The starting design is a 93-residue minibinder that lies against its target, the excisionase of transposon Tn916 from Clostridia, mainly through its third and fourth helices and the loops that follow them.

Target sequence: MMEDELEMESVTSSQDIPVWKRYLLTIPEASQYYHIGEKRLRQMIDIYPNGEFYLMVGNKVLIKKLQFEQFLMDSSVI

Starting binder sequence: SPSKKDIRLFGEVIQRVGKRFSEENMAKVSPERGVEIVKEVLKEVPLPEPMKQMFLEVAEVLEEQDDVPDYAAEFMRIMNQLKPDELEIHANQ

In silico complex, binder last:
Amino acid sequence: MMEDELEMESVTSSQDIPVWKRYLLTIPEASQYYHIGEKRLRQMIDIYPNGEFYLMVGNKVLIKKLQFEQFLMDSSVI
Amino acid sequence: SPSKKDIRLFGEVIQRVGKRFSEENMAKVSPERGVEIVKEVLKEVPLPEPMKQMFLEVAEVLEEQDDVPDYAAEFMRIMNQLKPDELEIHANQ
Repeated sequence: MMEDELEMESVTSSQDIPVWKRYLLTIPEASQYYHIGEKRLRQMIDIYPNGEFYLMVGNKVLIKKLQFEQFLMDSSVI
Repeated sequence: SPSKKDIRLFGEVIQRVGKRFSEENMAKVSPERGVEIVKEVLKEVPLPEPMKQMFLEVAEVLEEQDDVPDYAAEFMRIMNQLKPDELEIHANQ
């Protein structure tokens, strides 16, 4: 008889989590996921310095996936 | 989308990490030790994978940087800026 054991998911790194499940993306990851050039992503951040769709972690930018998608929808909603 | 329970668990992880960082107070928390502490807390709290990714991504990206004078303080500052209720696009609207 098998032991009645609850096994937690073995998540030991952010890379263990598929990109489509992530809430935070690096600029290269966001570029590939959304098909937006990295230069354009950085320009959007420069244009919207109070935008809530990114996070500074030291010198790196992380895109907040859900806030960024909301930002994109708000820009194109009729 | 995260439930209200998941949002509370997000805050629970922040609190537990902060407590453990304080318990390491006799020396600065090294980046390597900080990542280890975050991973230990994440094993204790049944947080959904996407929320675990947020903690892991911030911890790992911050660890990669050489010019962070206080890893623990910076990690906590960043995680406290994240509003877990924003992870669900206005479920109440």

On the binder's third helix, Q53, L56, E57 and E60 meet the target loop around S14, while P50 and M54 lie against the target's Y23. Binder residues V58, V61, L62 and I78 gather around V57 on a target strand, and the binder's Q65 reaches the adjoining turn at target N59.

Every structure and every effect on binding described here comes from computation, not from experiment. Each variant is compared with the parent sequence, meaning the best design up to that point, and mutations are always in the binder.

## Variant 1: L56F and Q65S

The binder's L56 rests against target S13 and S14, while its Q65 touches target G58 and hydrogen-bonds to the backbone of V57 and N59. What happens when the first becomes a larger phenylalanine and the second a smaller serine?

Prediction: The pair is predicted to be harmless, and the parent sequence stays. F56 meets target V11 instead, and S65 hydrogen-bonds to target N59. A short polar residue may be enough at this turn.

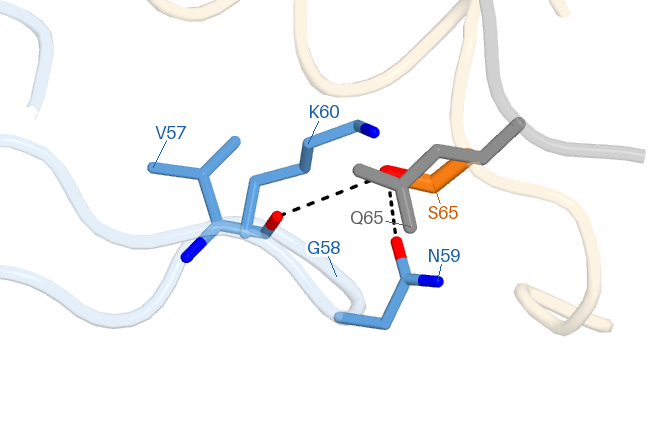
Q65S beside target V57, G58, N59 and K60, with the old side chain gray, the new one orange and target residues blue. Each close-up shows one of several predicted models, with close polar atoms joined by dashes; the text counts only contacts that most of the models share.

## Variant 2: Q53H and I78V

Binder Q53 lies among target S14, I17 and R22 and hydrogen-bonds to the backbone of Y23 and L24. On the fourth helix, I78 covers target L55 and V57. How do histidine and valine compare?

Prediction: Predicted binding is improved, and both mutations enter the parent sequence. H53 stays against target I17 and R22 but bonds to the backbone of S14. V78 keeps the same partners, and binder E74 gains a hydrogen bond to the backbone of target G58. The flat ring or the smaller valine may fit better, but their effects cannot be separated.

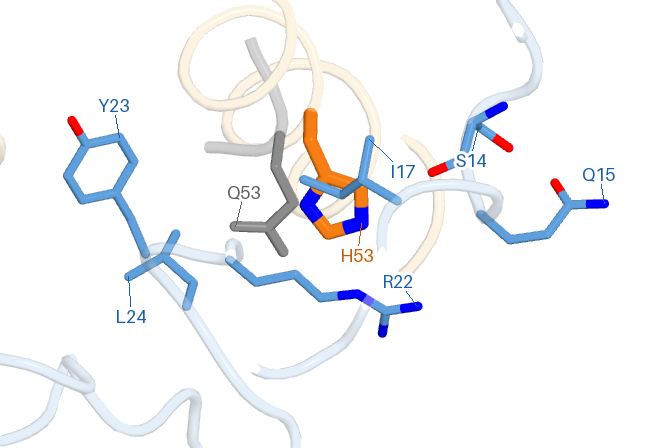
Q53H among target S14, I17, R22, Y23 and L24.

## Variant 3: I89H

Near the binder's C-terminus, I89 now leans on target L66. Can the more polar histidine take its place?

Prediction: The variant ties with the parent sequence in silico and is not kept. H89 still touches target L66, suggesting that this contact does not require an aliphatic side chain.

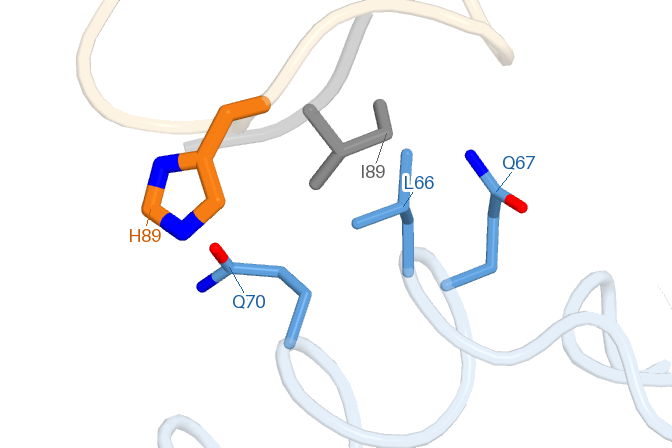
I89H near target L66, Q67 and Q70.

## Variant 4: M54W and L56S

On the third helix, M54 nestles against target Y23 and L24, and L56 touches target S14. What follows from a bulky tryptophan at 54 and a small serine at 56?

Prediction: This variant is expected to be a much weaker binder and is dropped. W54 still meets target Y23 and L24, but S56 has no lasting contact, and binder E57 loses target L62. The rigid indole may fit poorly where flexible methionine sat, or serine may cost contact and helix stability.

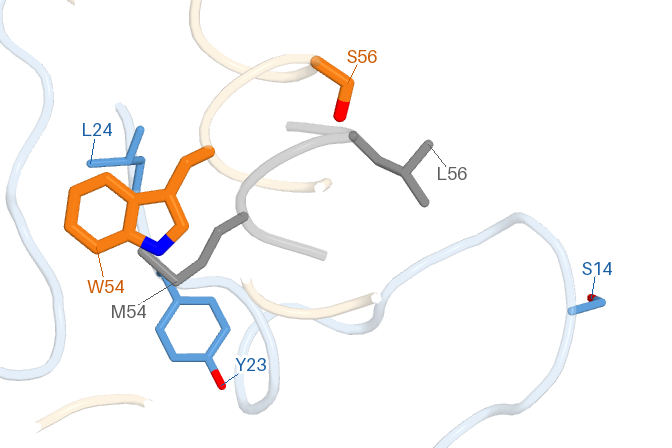
M54W and L56S with target S14, Y23 and L24.

## Variant 5: D67E

In the loop after the third helix, D67 hydrogen-bonds to target N59. Does it matter if glutamate carries the same charge one carbon farther out?

Prediction: Predicted binding is unchanged, so D67 stays. E67 also bonds to target N59, and the loop probably absorbs the added length.

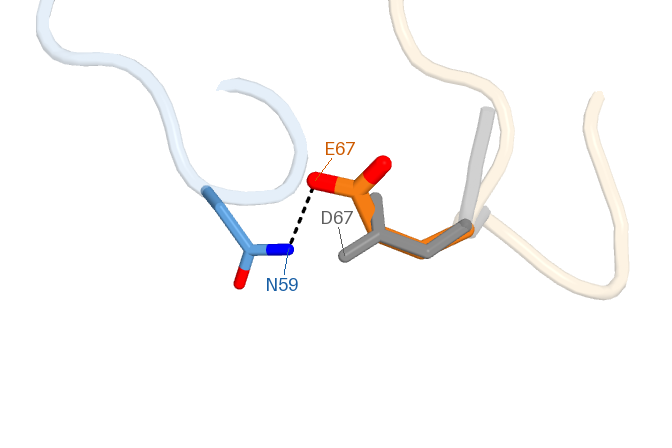
D67E beside target N59.

## Variant 6: L82V

Just past the fourth helix, L82 touches the target's L24 and L55. How does the shorter valine fare between these leucines?

Prediction: The mutation is predicted to be harmless, though it is not carried forward. V82 only grazes target L55, which suggests that close packing here contributes little.

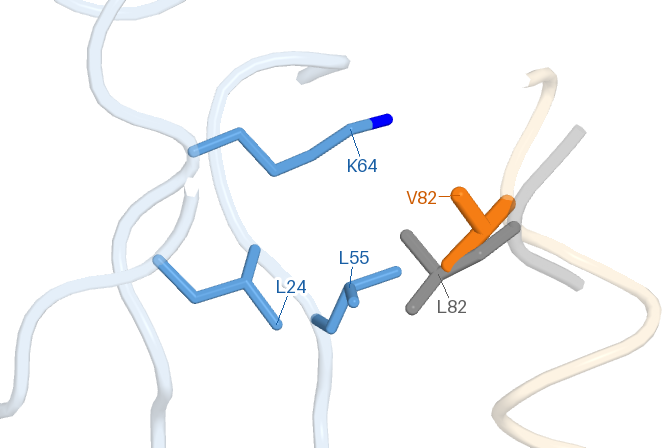
L82V with target L24, L55 and K64.

## Variant 7: V58M and Q65V

Binder V58 lightly brushes target L24, V57 and L62. Binder Q65 bonds to the backbone of target V57 and N59 and lies along G58 and K60. What do a longer methionine at 58 and a nonpolar valine at 65 bring?

Prediction: Predicted binding is sharply reduced, and the parent sequence stands. M58 reaches target L24. V65 still touches target G58 and K60, but the hydrogen bonds are gone, as is the one from binder D67 to target N59. Leaving the turn without these polar partners is a plausible cause, although crowding by methionine could contribute.

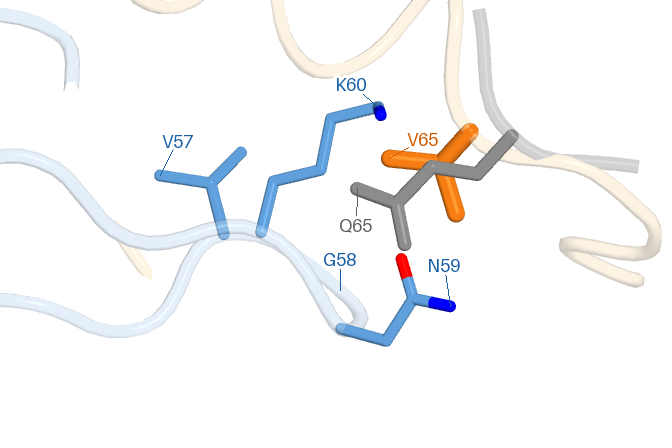
Q65V at target V57, G58, N59 and K60.

## Variant 8: E57L

In the middle of the third helix, E57 lies against target L24 and L62, close to the negatively charged E29 of the target. What does swapping it for leucine do?

Prediction: The mutation is predicted to be helpful and joins the parent sequence. L57 contacts target S14, L24 and L62, and binder Q81 now touches target L55. Leucine likely suits the two target leucines better than a carboxylate, which is costly to shield from water, and it also removes the like-charge pairing.

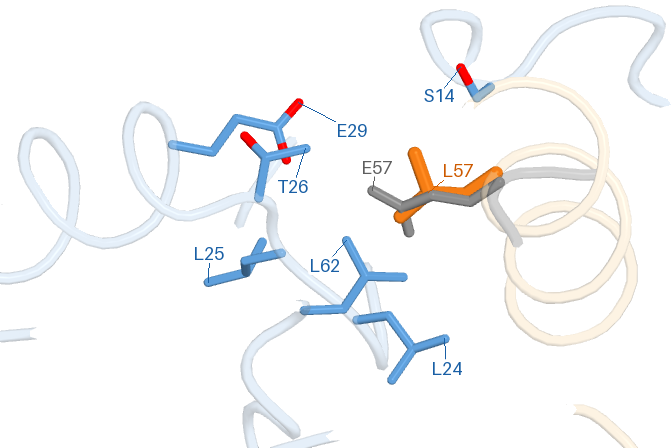
E57L among target S14, L24, E29 and L62.

## Variant 9: H53L and M54W

Binder H53 bonds to the backbone of target S14 and touches S14, I17 and R22, while its neighbor M54 covers target Y23 and L24. How does the site respond to leucine and tryptophan?

Prediction: The variant underperforms by a wide margin in silico and is set aside. L53 retains only target I17. W54 keeps methionine's partners, but binder Q81, L87 and I89 lose contacts. Both variants containing M54W fare badly, which casts suspicion on tryptophan, though neither tests it alone.

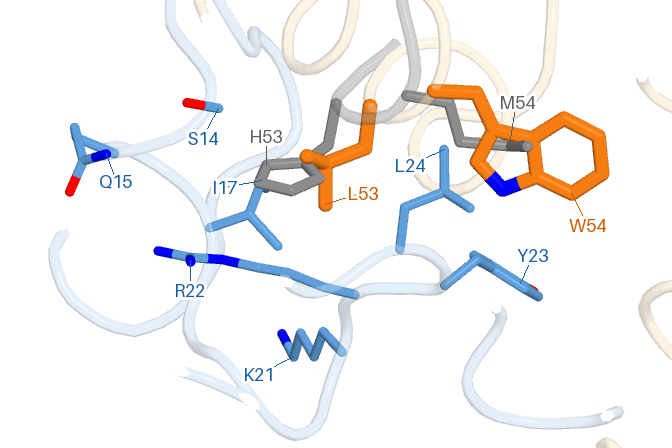
H53L and M54W with target S14, I17, R22, Y23 and L24.

## Variant 10: N25G and M51L

The binder's N25 sits in a loop with no regular target contact, and M51 on the third helix just reaches target Y23. Do glycine and leucine make a difference?

Prediction: The variant is expected to bind about as well as the parent sequence, which is retained. G25 also lacks a target partner, while L51 settles more fully against target Y23 without apparent benefit.

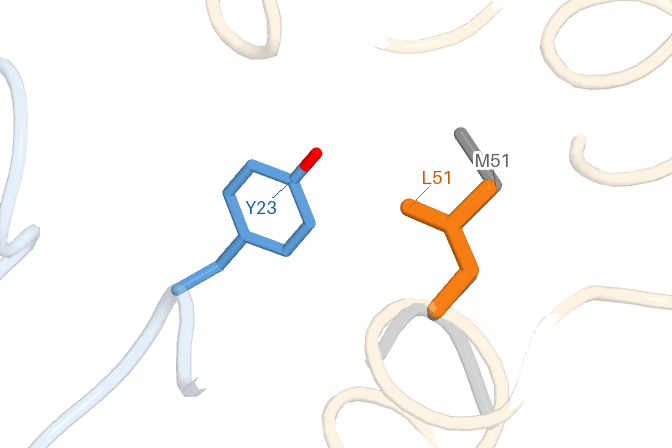
M51L next to target Y23.

## Variant 11: E49R and Q65D

Binder E49 skims target V11 and I17, while binder Q65 holds the backbone of target V57 and N59 and touches G58 and K60. What if the charge at 49 is reversed and 65 becomes a short acid?

Prediction: Together the mutations are predicted to be harmless, and neither is kept. R49 touches target I17 and bonds to the backbone of D16. D65 bonds to both the backbone and side chain of target N59, while binder D67 loses its bond there. Like serine, aspartate may suffice because it preserves a polar link to the turn.

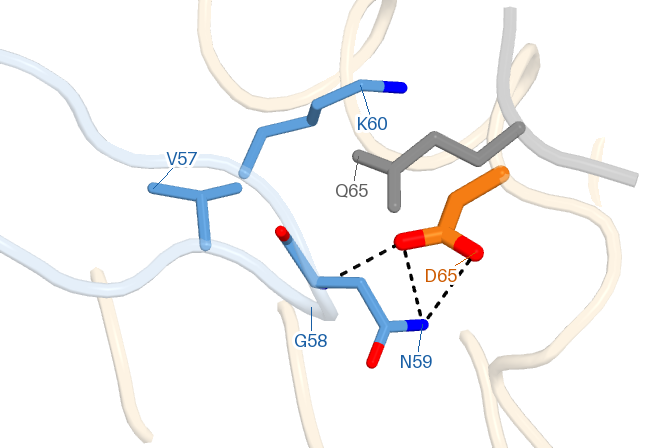
Q65D beside target V57, G58, N59 and K60.

## Variant 12: D67S

Binder D67 offers a charged group to its hydrogen bond with target N59. What happens with a neutral serine?

Prediction: Predicted binding is about the same, and D67 remains. S67 makes the bond too. Since aspartate, glutamate and serine all serve, neither charge nor exact length seems important here.

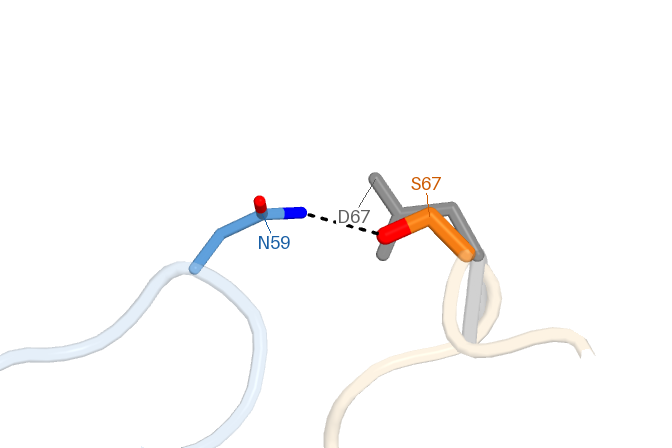
D67S beside target N59.

## Variant 13: L62V

Late in the third helix, the binder's L62 presses against target V57. Is valine, also hydrophobic but shorter, an equal substitute?

Prediction: The mutation is predicted to be harmful, so leucine stays. V62 still touches target V57, but binder V58 loses that contact, and binder Q65 loses its bond to the same residue's backbone. Valine's shorter reach and lower preference for helices may unsettle the neighboring side chains.

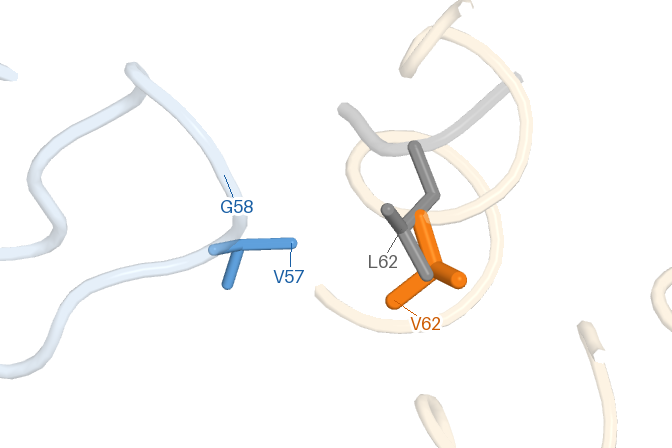
Binder mutation L62V with target V57 and G58.

## Variant 14: I89V

In the binder's tail, I89 rests on target L66. What is the effect of trimming it by one carbon?

Prediction: This variant matches the parent sequence in silico and does not replace it. V89 keeps the contact with target L66, as histidine does, so the position appears permissive.

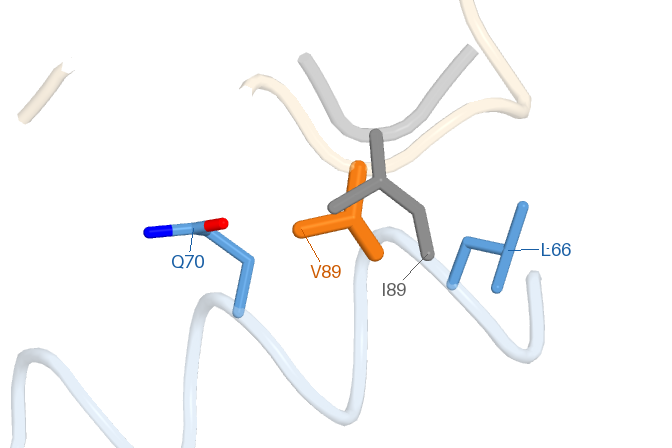
I89V near target L66 and Q70.

## Variant 15: P2I

At the binder's N-terminus, P2 makes only glancing contact with target Y23. What does isoleucine do beside this aromatic ring?

Prediction: Predicted binding is unchanged, and proline stays. I2 makes fuller contact with target Y23, while binder I89 loses target L66. These peripheral changes may cancel, or both may matter little.

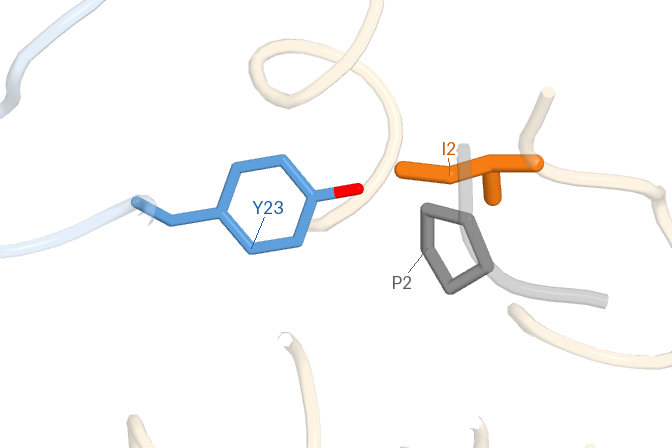
P2I next to target Y23.

## Variant 16: E86D and L87F

Binder E86 sits near the like-charged target E52 and bonds through its own backbone to target Q67. Next to it, L87 touches target Y23. How do a shorter acid and an aromatic ring perform?

Prediction: The variant is expected to be a comparable binder, leaving the parent sequence in place. D86 keeps the backbone bond and forms a salt bridge with target K64, and F87 stays on target Y23. A salt bridge in a loop may gain little because water competes for both charges.

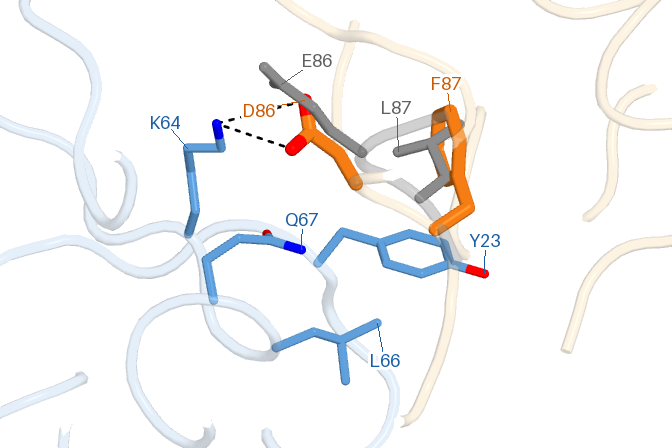
E86D and L87F with target Y23, K64, L66 and Q67.

## Variant 17: E60Y

On the third helix, E60 hydrogen-bonds to target S14. What comes of placing a large tyrosine there?

Prediction: The mutation is predicted to be harmless but is not adopted. Y60 lies against target V11, and binder H53 loses both its contact and its hydrogen bond with target S14. Either the new contact compensates or those bonds are dispensable.

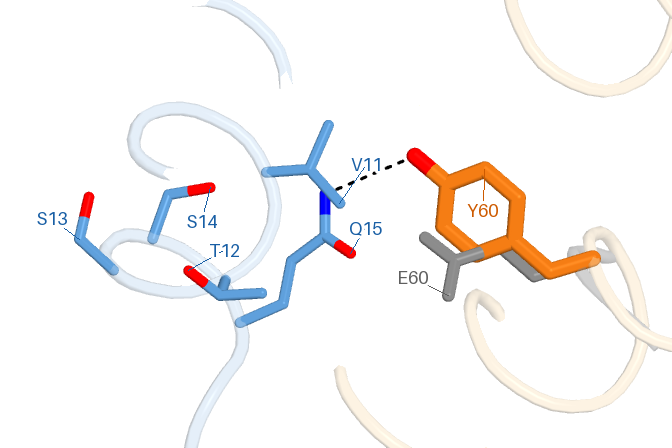
E60Y along the target loop from V11 to Q15.

## Variant 18: L57N

Binder L57 sits among target S14, L24 and L62. How does asparagine, similar in size but polar, compare?

Prediction: Predicted binding is reduced, and L57 is retained. N57 still touches target S14 and L62, but trades packing against target L24 for a hydrogen bond to its backbone. Both glutamate and neutral asparagine trail leucine, suggesting that nonpolar contact matters here beyond the removal of a charge.

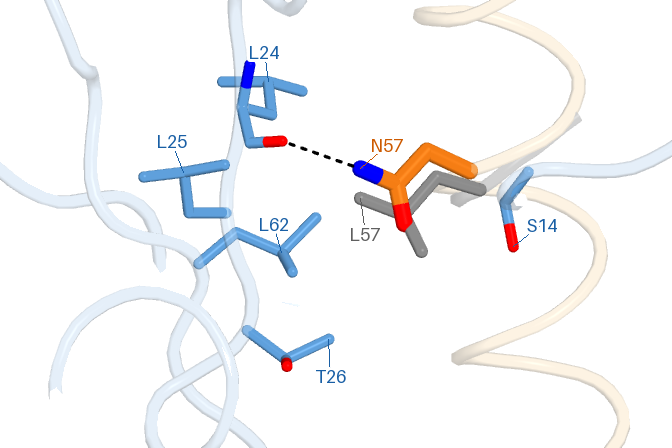
L57N among target S14, L24, T26 and L62.

## What the predictions favor

The best design carries Q53H, I78V and E57L. It is expected to be a much stronger binder than the starting design, and its interface is modelled with confidence.

Final binder sequence: SPSKKDIRLFGEVIQRVGKRFSEENMAKVSPERGVEIVKEVLKEVPLPEPMKHMFLLVAEVLEEQDDVPDYAAEFMRVMNQLKPDELEIHANQ

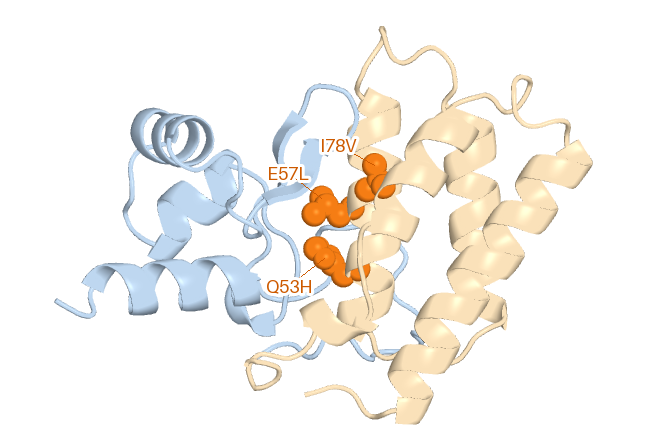
The final complex, with the target pale blue, the binder pale orange and the side chains from Q53H, E57L and I78V as orange spheres.

The predictions favor a hydrophobic center over the target's Y23, L24, L55, V57 and L62. The clearest evidence is for leucine at binder positions 57 and 62, each tested alone. Binder M54, V58, V61 and V78 complete this surface, and H53 lies beside it against target I17 and R22, though H53 and V78 are supported only as a pair.

At the target's N59 turn, the predictions favor a hydrogen-bonding side chain at binder position 65, where variants with glutamine, serine or aspartate fare alike. Binder position 67 accepts each polar residue tried, and positions 2, 60, 82, 86, 87 and 89 tolerate the tested mutations without predicted gain.

The changes to avoid are a polar or acidic residue at binder position 57 and valine at 62. The largest predicted losses come from M54W paired with L56S or H53L, and from V58M paired with Q65V. These argue for caution about adding bulk to the hydrophobic center or removing the polar contacts beside it.